Mutating a minibinder against a Bacillus DMP19 domain protein

The target was a DNA mimic protein DMP19 C-terminal domain-containing protein from an unclassified Bacillus, possibly a single domain of it. The site was a mostly helical surface mixing aromatic, aliphatic and acidic side chains.

Target sequence: MKNKAKRNDAPNRDEIWNTVLATLTITEDLEDNPTLRESSILFYYYAELESGGHEAWLNWLSEDIAQAGIDNYLNELTDILKKIGADSYAEILYTYGKDMWELHLALENSGKGEKRFYEIIHKADAAYYKLDGNLQLLIEDYFVENYSQLVGEN

Starting 93-residue binder: MSASEERKERVLKRIREAIVGGEYEEALRSFMKRVASIADSSEVAKEFLKALRNLERALRFTRDRRSVLSILEDFAGKYGDDFEEVEELLEEA

This is the structural model for those sequences.
């Protein structure tokens, strides 16, 4: 009697999540893969919000924001958030995003506006935390739905 | 072992030594702070710091231990030369 060999299975949601994160770590040229670019923008926003809030996001993404321009970057991020069903998160950025960026630059360039900057940061962060973690599930759904485009396998 | 595999293992060993201990997140943050101290004066260090932040995000949110090792191996393969260059810059500072 022959032993039954195990078969290759499709990856589960956790495996997909981990593979996309690994891919993002080593991929330099996102312009050639728009879906992977969108995934990086989503994941980096989520990851920074879960660590240091909008201040961390501005600090770590500042070169990307400056290169695209604040209006272009916010339009791309909010369009992606709405596409995945994260409309309430997009509203935070509609409300506070441009002011946060302009005050960040004022602090960086002249040291001015610190009090107003942290007032706006704290309001945006409070709005984020009131939504209570739904963003991760929406990003995971997006990764699952687009997995073959993101990592090109199966 | 191939030359590529040997290089990956050497770089991975150095990353562990530079980060120190078994607590990857704390060790990585400490290393990133050192790299940040020279980022204003070195474009190589600035770009490598961004790569380190990407690594930290992936390690923090990955959902299993085996993925941690795979992520570290991929990073070492991709950024090993940059890591060696940045270490030399840190020794000079």
């Amino acid at each position: 009697m022959k032993n039954k060999a195990k078969r290759n299975d499709a990856p589960n949601r956790d495996e997909i999540w981990n593979t996309v994160l690994a891919t993002l770590t080593i991929t330099e040229d996102l312009e050639d893969n728009p879906t992977l670019r969108e995934s990086s923008i989503l994941f980096y926003y989520y990851a920074e919000l879960e660590s240091g809030g909008h201040e961390a996001w501005l600090n770590w993404l500042s070169e990307d924001i400056a290169q695209a321009g604040i209006d272009n970057y916010l339009n791309e991020l909010t369009d992606i958030l709405k596409k995945i069903g994260a409309d309430s998160y997009a509203e935070i950025l509609y409300t506070y995003g441009k002011d946060m960026w302009e005050l960040h630059l004022a602090l960086e360039n002249s040291g001015k506006g610190e009090k107003r900057f942290y007032e706006i940061i704290h309001k945006a962060d409070a709005a984020y935390y009131k939504l209570d973690g739904n963003l991760q599930l929406l990003i995971e759904d997006y990764f699952v739905e687009n997995y073959s485009q993101l990592v090109g396998e199966n | 072992m191939s030359a590529s595999e040997e290089r990956k293992e050497r770089v991975l060993k150095r990353i562990r030594e530079a980060i120190v201990g078994g607590e990857y997140e704390e060790a990585l943050r400490s290393f990133m702070k050192r790299v940040a101290s020279i980022a204003d004066s070195s474009e190589v260090a600035k770009e490598f710091l961004k790569a380190l932040r990407n690594l930290e995000r992936a390690l923090r949110f990955t959902r299993d231990r085996r993925s941690v090792l795979s992520i570290l191996e991929d990073f070492a393969g991709k950024y090993g030369d940059d890591f060696e260059e940045v270490e030399e810059l840190l020794e000079e500072a």

All structures and binding outcomes here were computed, not measured. Each round mutated the parent, meaning the best binder so far.

Round 1 introduced R10E+T62A. R10 had no steady target contact, while T62, in the loop between binder helices 3 and 4, hydrogen-bonded to target N18. The modelled interaction got stronger, and the variant became the parent. E10 stayed off the interface and A62 only grazed target N18 and L21, so the contacts did not explain the gain.

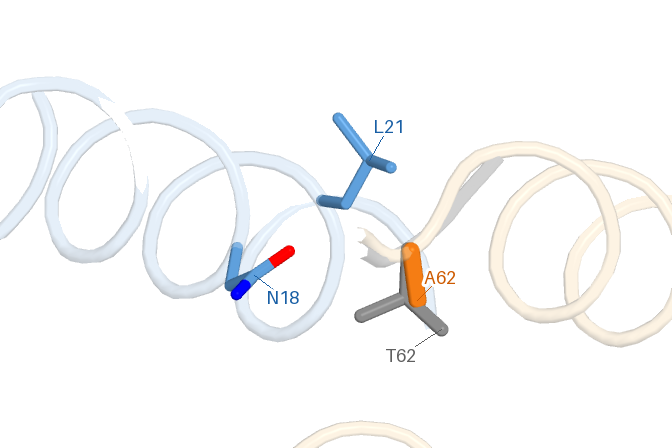
T62A near target N18 and L21, with the old side chain gray, the new one orange and target residues blue. Throughout, dashed lines are the polar contacts of just the one model drawn; the text follows the consensus of the predictions, so the two can differ.

Round 2 tested L55N+Y79L. L55 in helix 3 packed against target T25, and Y79 in helix 4 brushed target T25, I26 and E28. Predicted affinity was far lower, and the pair was dropped. N55 scarcely reached T25 and L79 lost steady contact, suggesting that this patch needed side chains able to cover it.

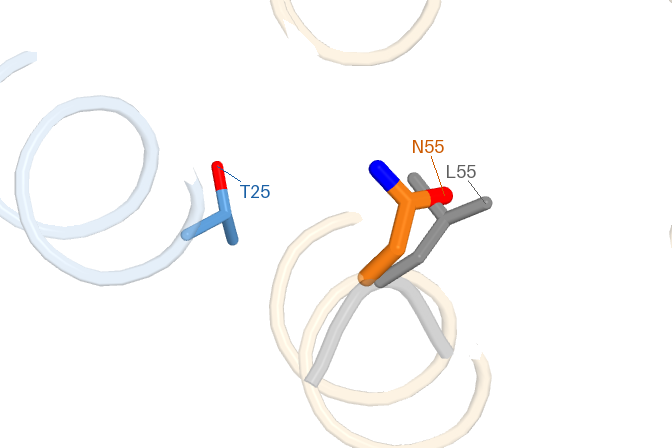
L55N beside target T25.

Round 3 combined R57H+R60A+D74F+F75V. In helix 3, R57 lay against target F43, Y44 and A47 and salt-bridged to E48, while R60 hydrogen-bonded to the A47 backbone. D74 and F75 grazed the target around I26. The set was predicted to be tolerated, without displacing the parent. H57 hydrogen-bonded to target E48 and F74 packed against I26 and E28, perhaps offsetting the contacts lost by A60 and V75.

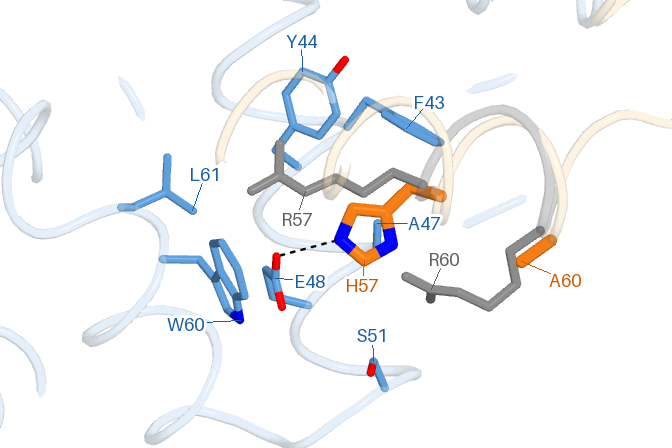
R57H and R60A near target F43, Y44, A47 and E48.

In round 4, L49F+L55R replaced leucines resting on target W60 and T25, respectively. Predicted affinity was about the same, and the parent stayed. F49 still met W60, while R55 packed against T25 and hydrogen-bonded to its backbone. Arginine's long aliphatic stem may have stood in for leucine as asparagine could not.

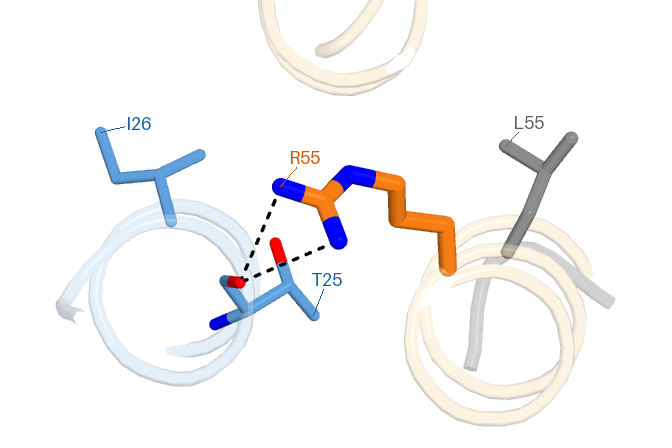
L55R beside target T25 and I26.

Round 5 paired R57N+S67A, altering the arginine bridged to target E48 and a helix 4 serine hydrogen-bonded to target N18. The variant outperformed the parent in silico and replaced it. N57 kept the packing on target Y44 and A47 and hydrogen-bonded to E48, while A67 simply rested on N18. Neither the salt bridge nor the serine hydroxyl appeared essential, though the source of the gain was unclear.

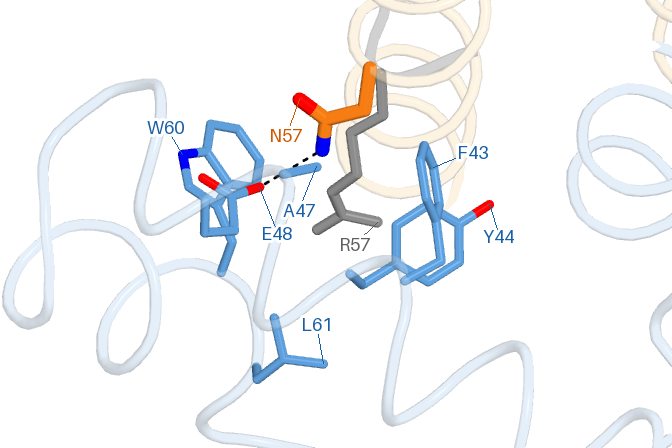
R57N near target F43, Y44, A47 and E48.

Round 6 introduced K8A+G21A+A51K+N54K. Only N54 had a steady contact, against target Y44. The set was predicted to be advantageous and was carried forward. K51 formed a salt bridge with target E28, K54 remained on Y44, and both alanines stayed off the interface. Added positive charge plausibly suited the acidic target, and A21 may have steadied helix 1, but no mutation was isolated.

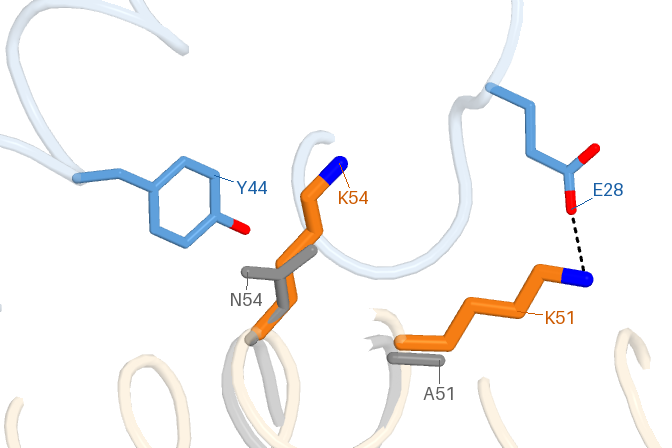
N54K and A51K with target Y44 and E28.

Round 7 tested L12V+N57H. L12 was off the interface, whereas N57 touched target Y44, A47 and E48. The modelled interaction was essentially unchanged, so the parent remained. H57 kept the E48 hydrogen bond and added packing on target F43 and E48, apparently to little benefit.

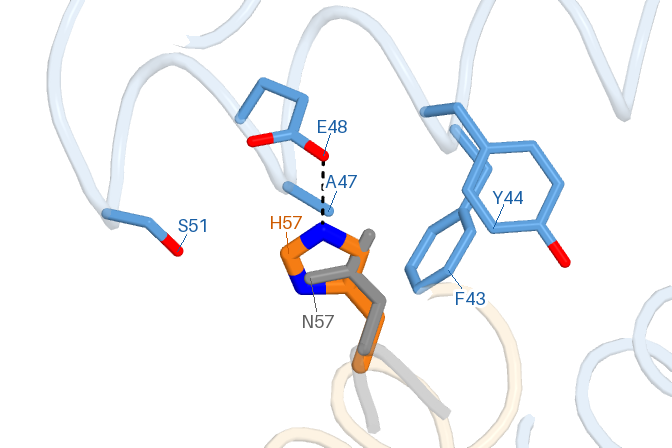
N57H among target F43, Y44, A47 and E48.

Round 8 combined M32L+N57Y+F61I+R63T. M32 grazed target W60, and N57 hydrogen-bonded to target E48. F61 sat against target F43, Y46, A47 and E50. Loop residue R63 packed on target W17, salt-bridged to D14 and E140, and hydrogen-bonded to Q136. The set was expected to reduce affinity and was discarded. L32 lost contact and Y57 gained packing. I61 shifted from target A47 and E50 toward W17 and L21, and T63 gave up the salt bridges, making these two mutations the likeliest causes.

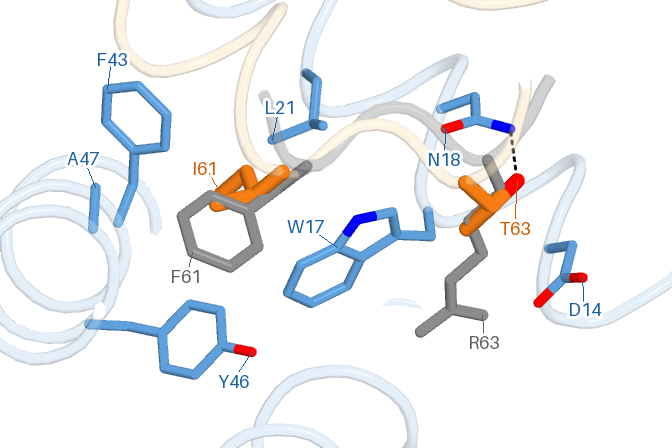
F61I and R63T near target D14, W17, N18, F43 and Y46.

In round 9, K50R+E91A changed a lysine salt-bridged to target E63 and a glutamate away from the interface. Predicted affinity held level, and neither was kept. R50 packed against E63 without the bridge, suggesting that this ion pair contributed little.

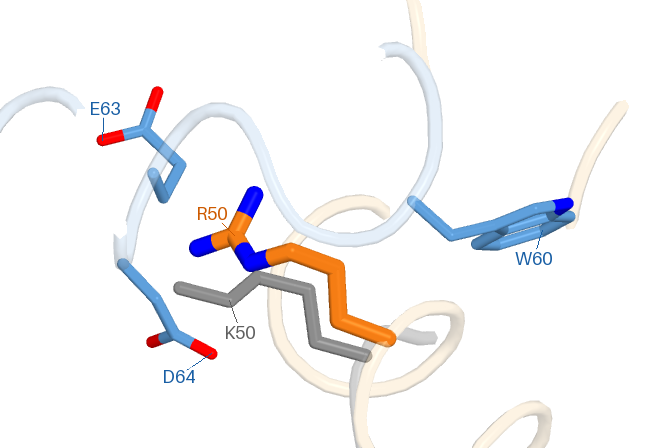
K50R near target W60, E63 and D64.

Round 10 introduced K33S+K54N+K78H+Y79F. K33 had no steady contact, K54 lay on target Y44, and K78 on target I26. Y79 now packed against target I26 and E28 and hydrogen-bonded to E28. The variant matched the parent in silico and was set aside. N54 and F79 preserved the packing, while H78 hydrogen-bonded to E28 and the I26 backbone, possibly compensating for the missing tyrosine hydroxyl.

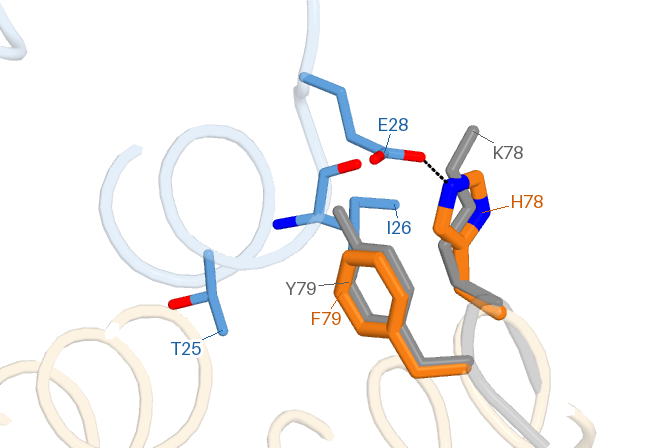
Y79F and K78H beside target T25, I26 and E28.

Round 11 tested E43P+E47K, replacing binder glutamates close to the like-charged target E63. Both were predicted to be tolerated together, but were not adopted. Neither new residue made steady contact, and any repulsion relieved was probably minor.

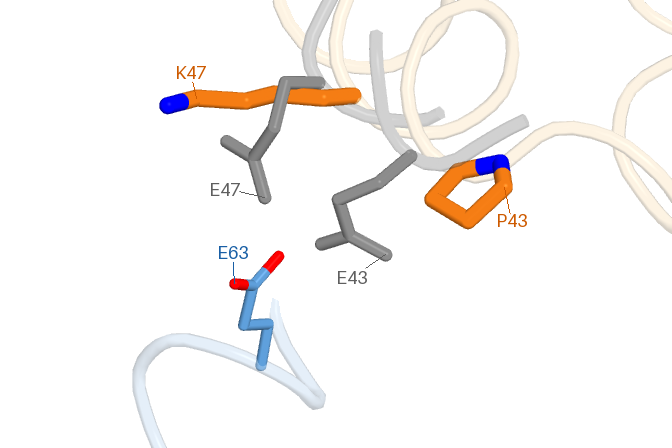
E47K and E43P near target E63.

Round 12 combined E43L+F61I+R63K+A67L. E43 lay near target E63, F61 against target F43 and Y46, R63 between target D14 and E140, and A67 on target N18. The variant underperformed in silico, leaving the parent in place. L43 made no steady contact, and L67 extended to target E15. K63 retained the salt bridges but not the hydrogen bond to target Q136, and I61 again lost target A47 and E50. Charge at position 63 was thus not enough in this combination; the missing aromatic ring or the bulkier L67 may have mattered.

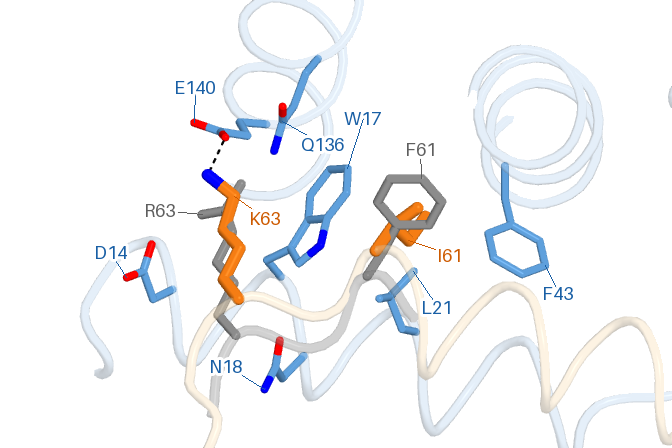
F61I and R63K near target D14, W17, F43, Q136 and E140.

Round 13 introduced V44P+K46A+N57H+D64T. V44 had no steady contact and K46 brushed target E63, while N57 and loop residue D64 hydrogen-bonded to target E48 and N18, respectively. The modelled interaction hardly moved, and the parent was retained. P44 and A46 stayed clear of the target, H57 kept its hydrogen bond, and T64 only grazed N18, so the D64 bond seemed dispensable.

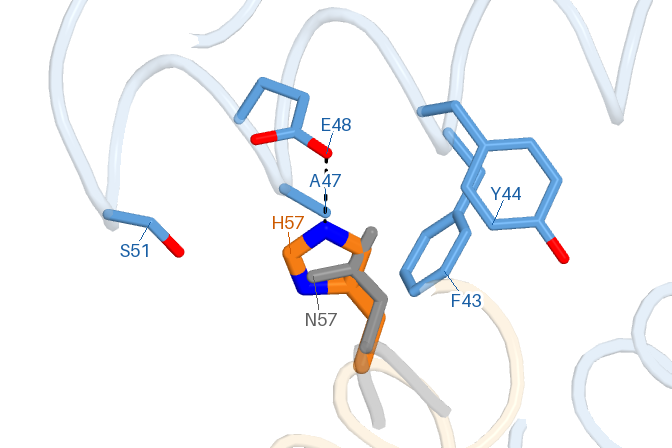
N57H with target F43, Y44, A47, E48 and S51.

In round 14, S30A+A58S changed a non-contacting serine and a helix 3 alanine lightly touching target L21, T25 and F43. Predicted affinity was similar, and the pair was not kept. S58 hydrogen-bonded to T25 and the L21 backbone, but burying a hydroxyl may have cost as much as those bonds returned.

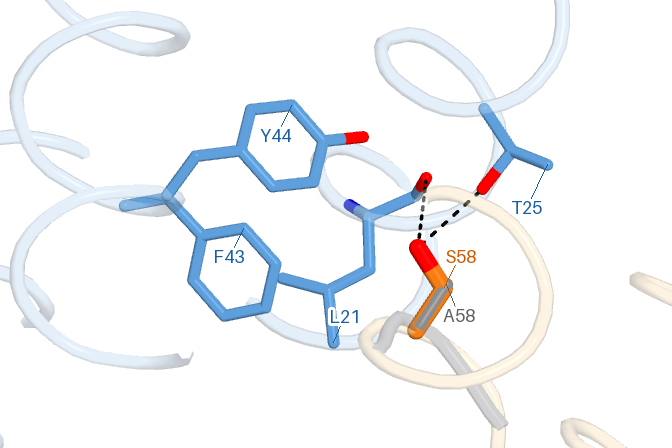
A58S among target L21, T25, F43 and Y44.

Round 15 paired N57H+E91A, at the asparagine bonded to target E48 and the non-contacting helix 4 glutamate. The variant performed like the parent in silico and did not replace it. H57 again reached target F43 and bonded to E48, supporting histidine and asparagine as interchangeable here.

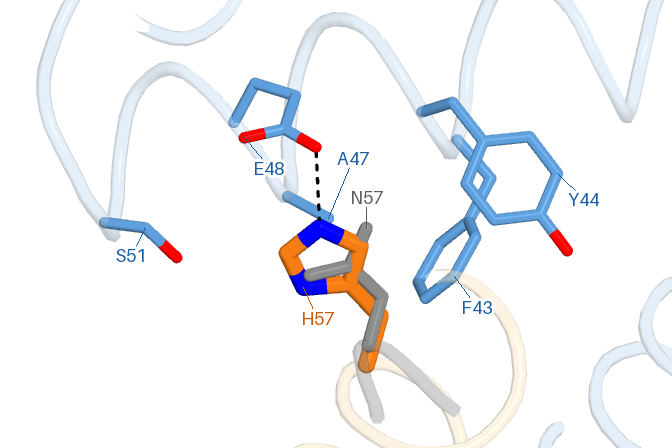
N57H facing target F43, Y44, A47 and E48.

Round 16 combined A58L+R63Q+D74E+F75L. A58 grazed target L21, T25 and F43, R63 bridged target D14 and E140, D74 brushed target A22 and I26, and F75 packed on T25. The set was predicted to be severely damaging and was discarded. Q63 lost the salt bridges and the bond to target Q136. L58 packed against target L21 and T25 and E74 against I26, but binder L55 and L75 no longer packed on T25. Lost charge pairing and crowding by L58 were both plausible causes.

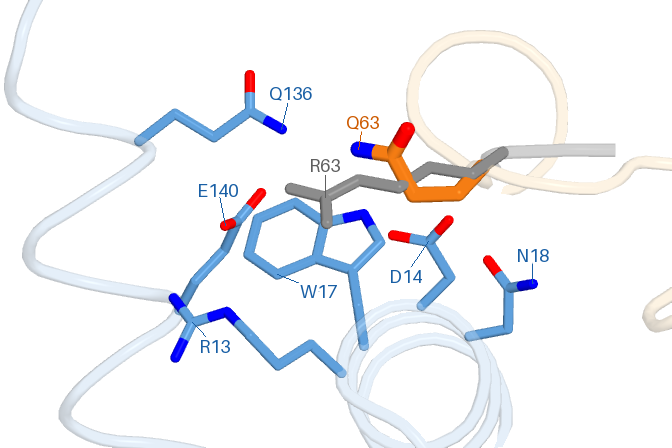
R63Q near target D14, W17, N18, Q136 and E140.

The best design came from round 6 and carried K8A+R10E+G21A+A51K+N54K+R57N+T62A+S67A. Its modelled interface was confident, and its predicted affinity far exceeded that of the starting binder.

Final sequence: MSASEERAEEVLKRIREAIVAGEYEEALRSFMKRVASIADSSEVAKEFLKKLRKLENALRFARDRRAVLSILEDFAGKYGDDFEEVEELLEEA

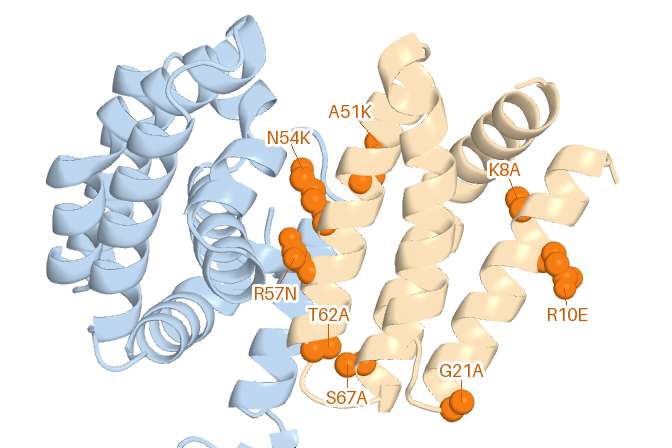
The final complex, with the target pale blue, the binder pale orange and side chains differing from the start as orange spheres.

For this target, the predictions favored an interface carried by binder helices 3 and 4 and their connecting loop: aromatic F61 against target F43 and Y46, and R63 reaching target D14, Q136 and E140. They also favored a leucine or arginine at binder position 55 over target T25, an aromatic ring at 79 near target I26, and a compact hydrogen-bonding residue at 57 facing target E48. Small residues at binder positions 58, 62 and 67 and a lysine at 51 opposite target E28 accompanied the best results, whereas charge changes near target E63 made little difference. The changes to avoid, all inferred from combined mutations, were replacing F61 or R63, putting leucine at 58 or 67, and shrinking the side chains at 55 and 79 together.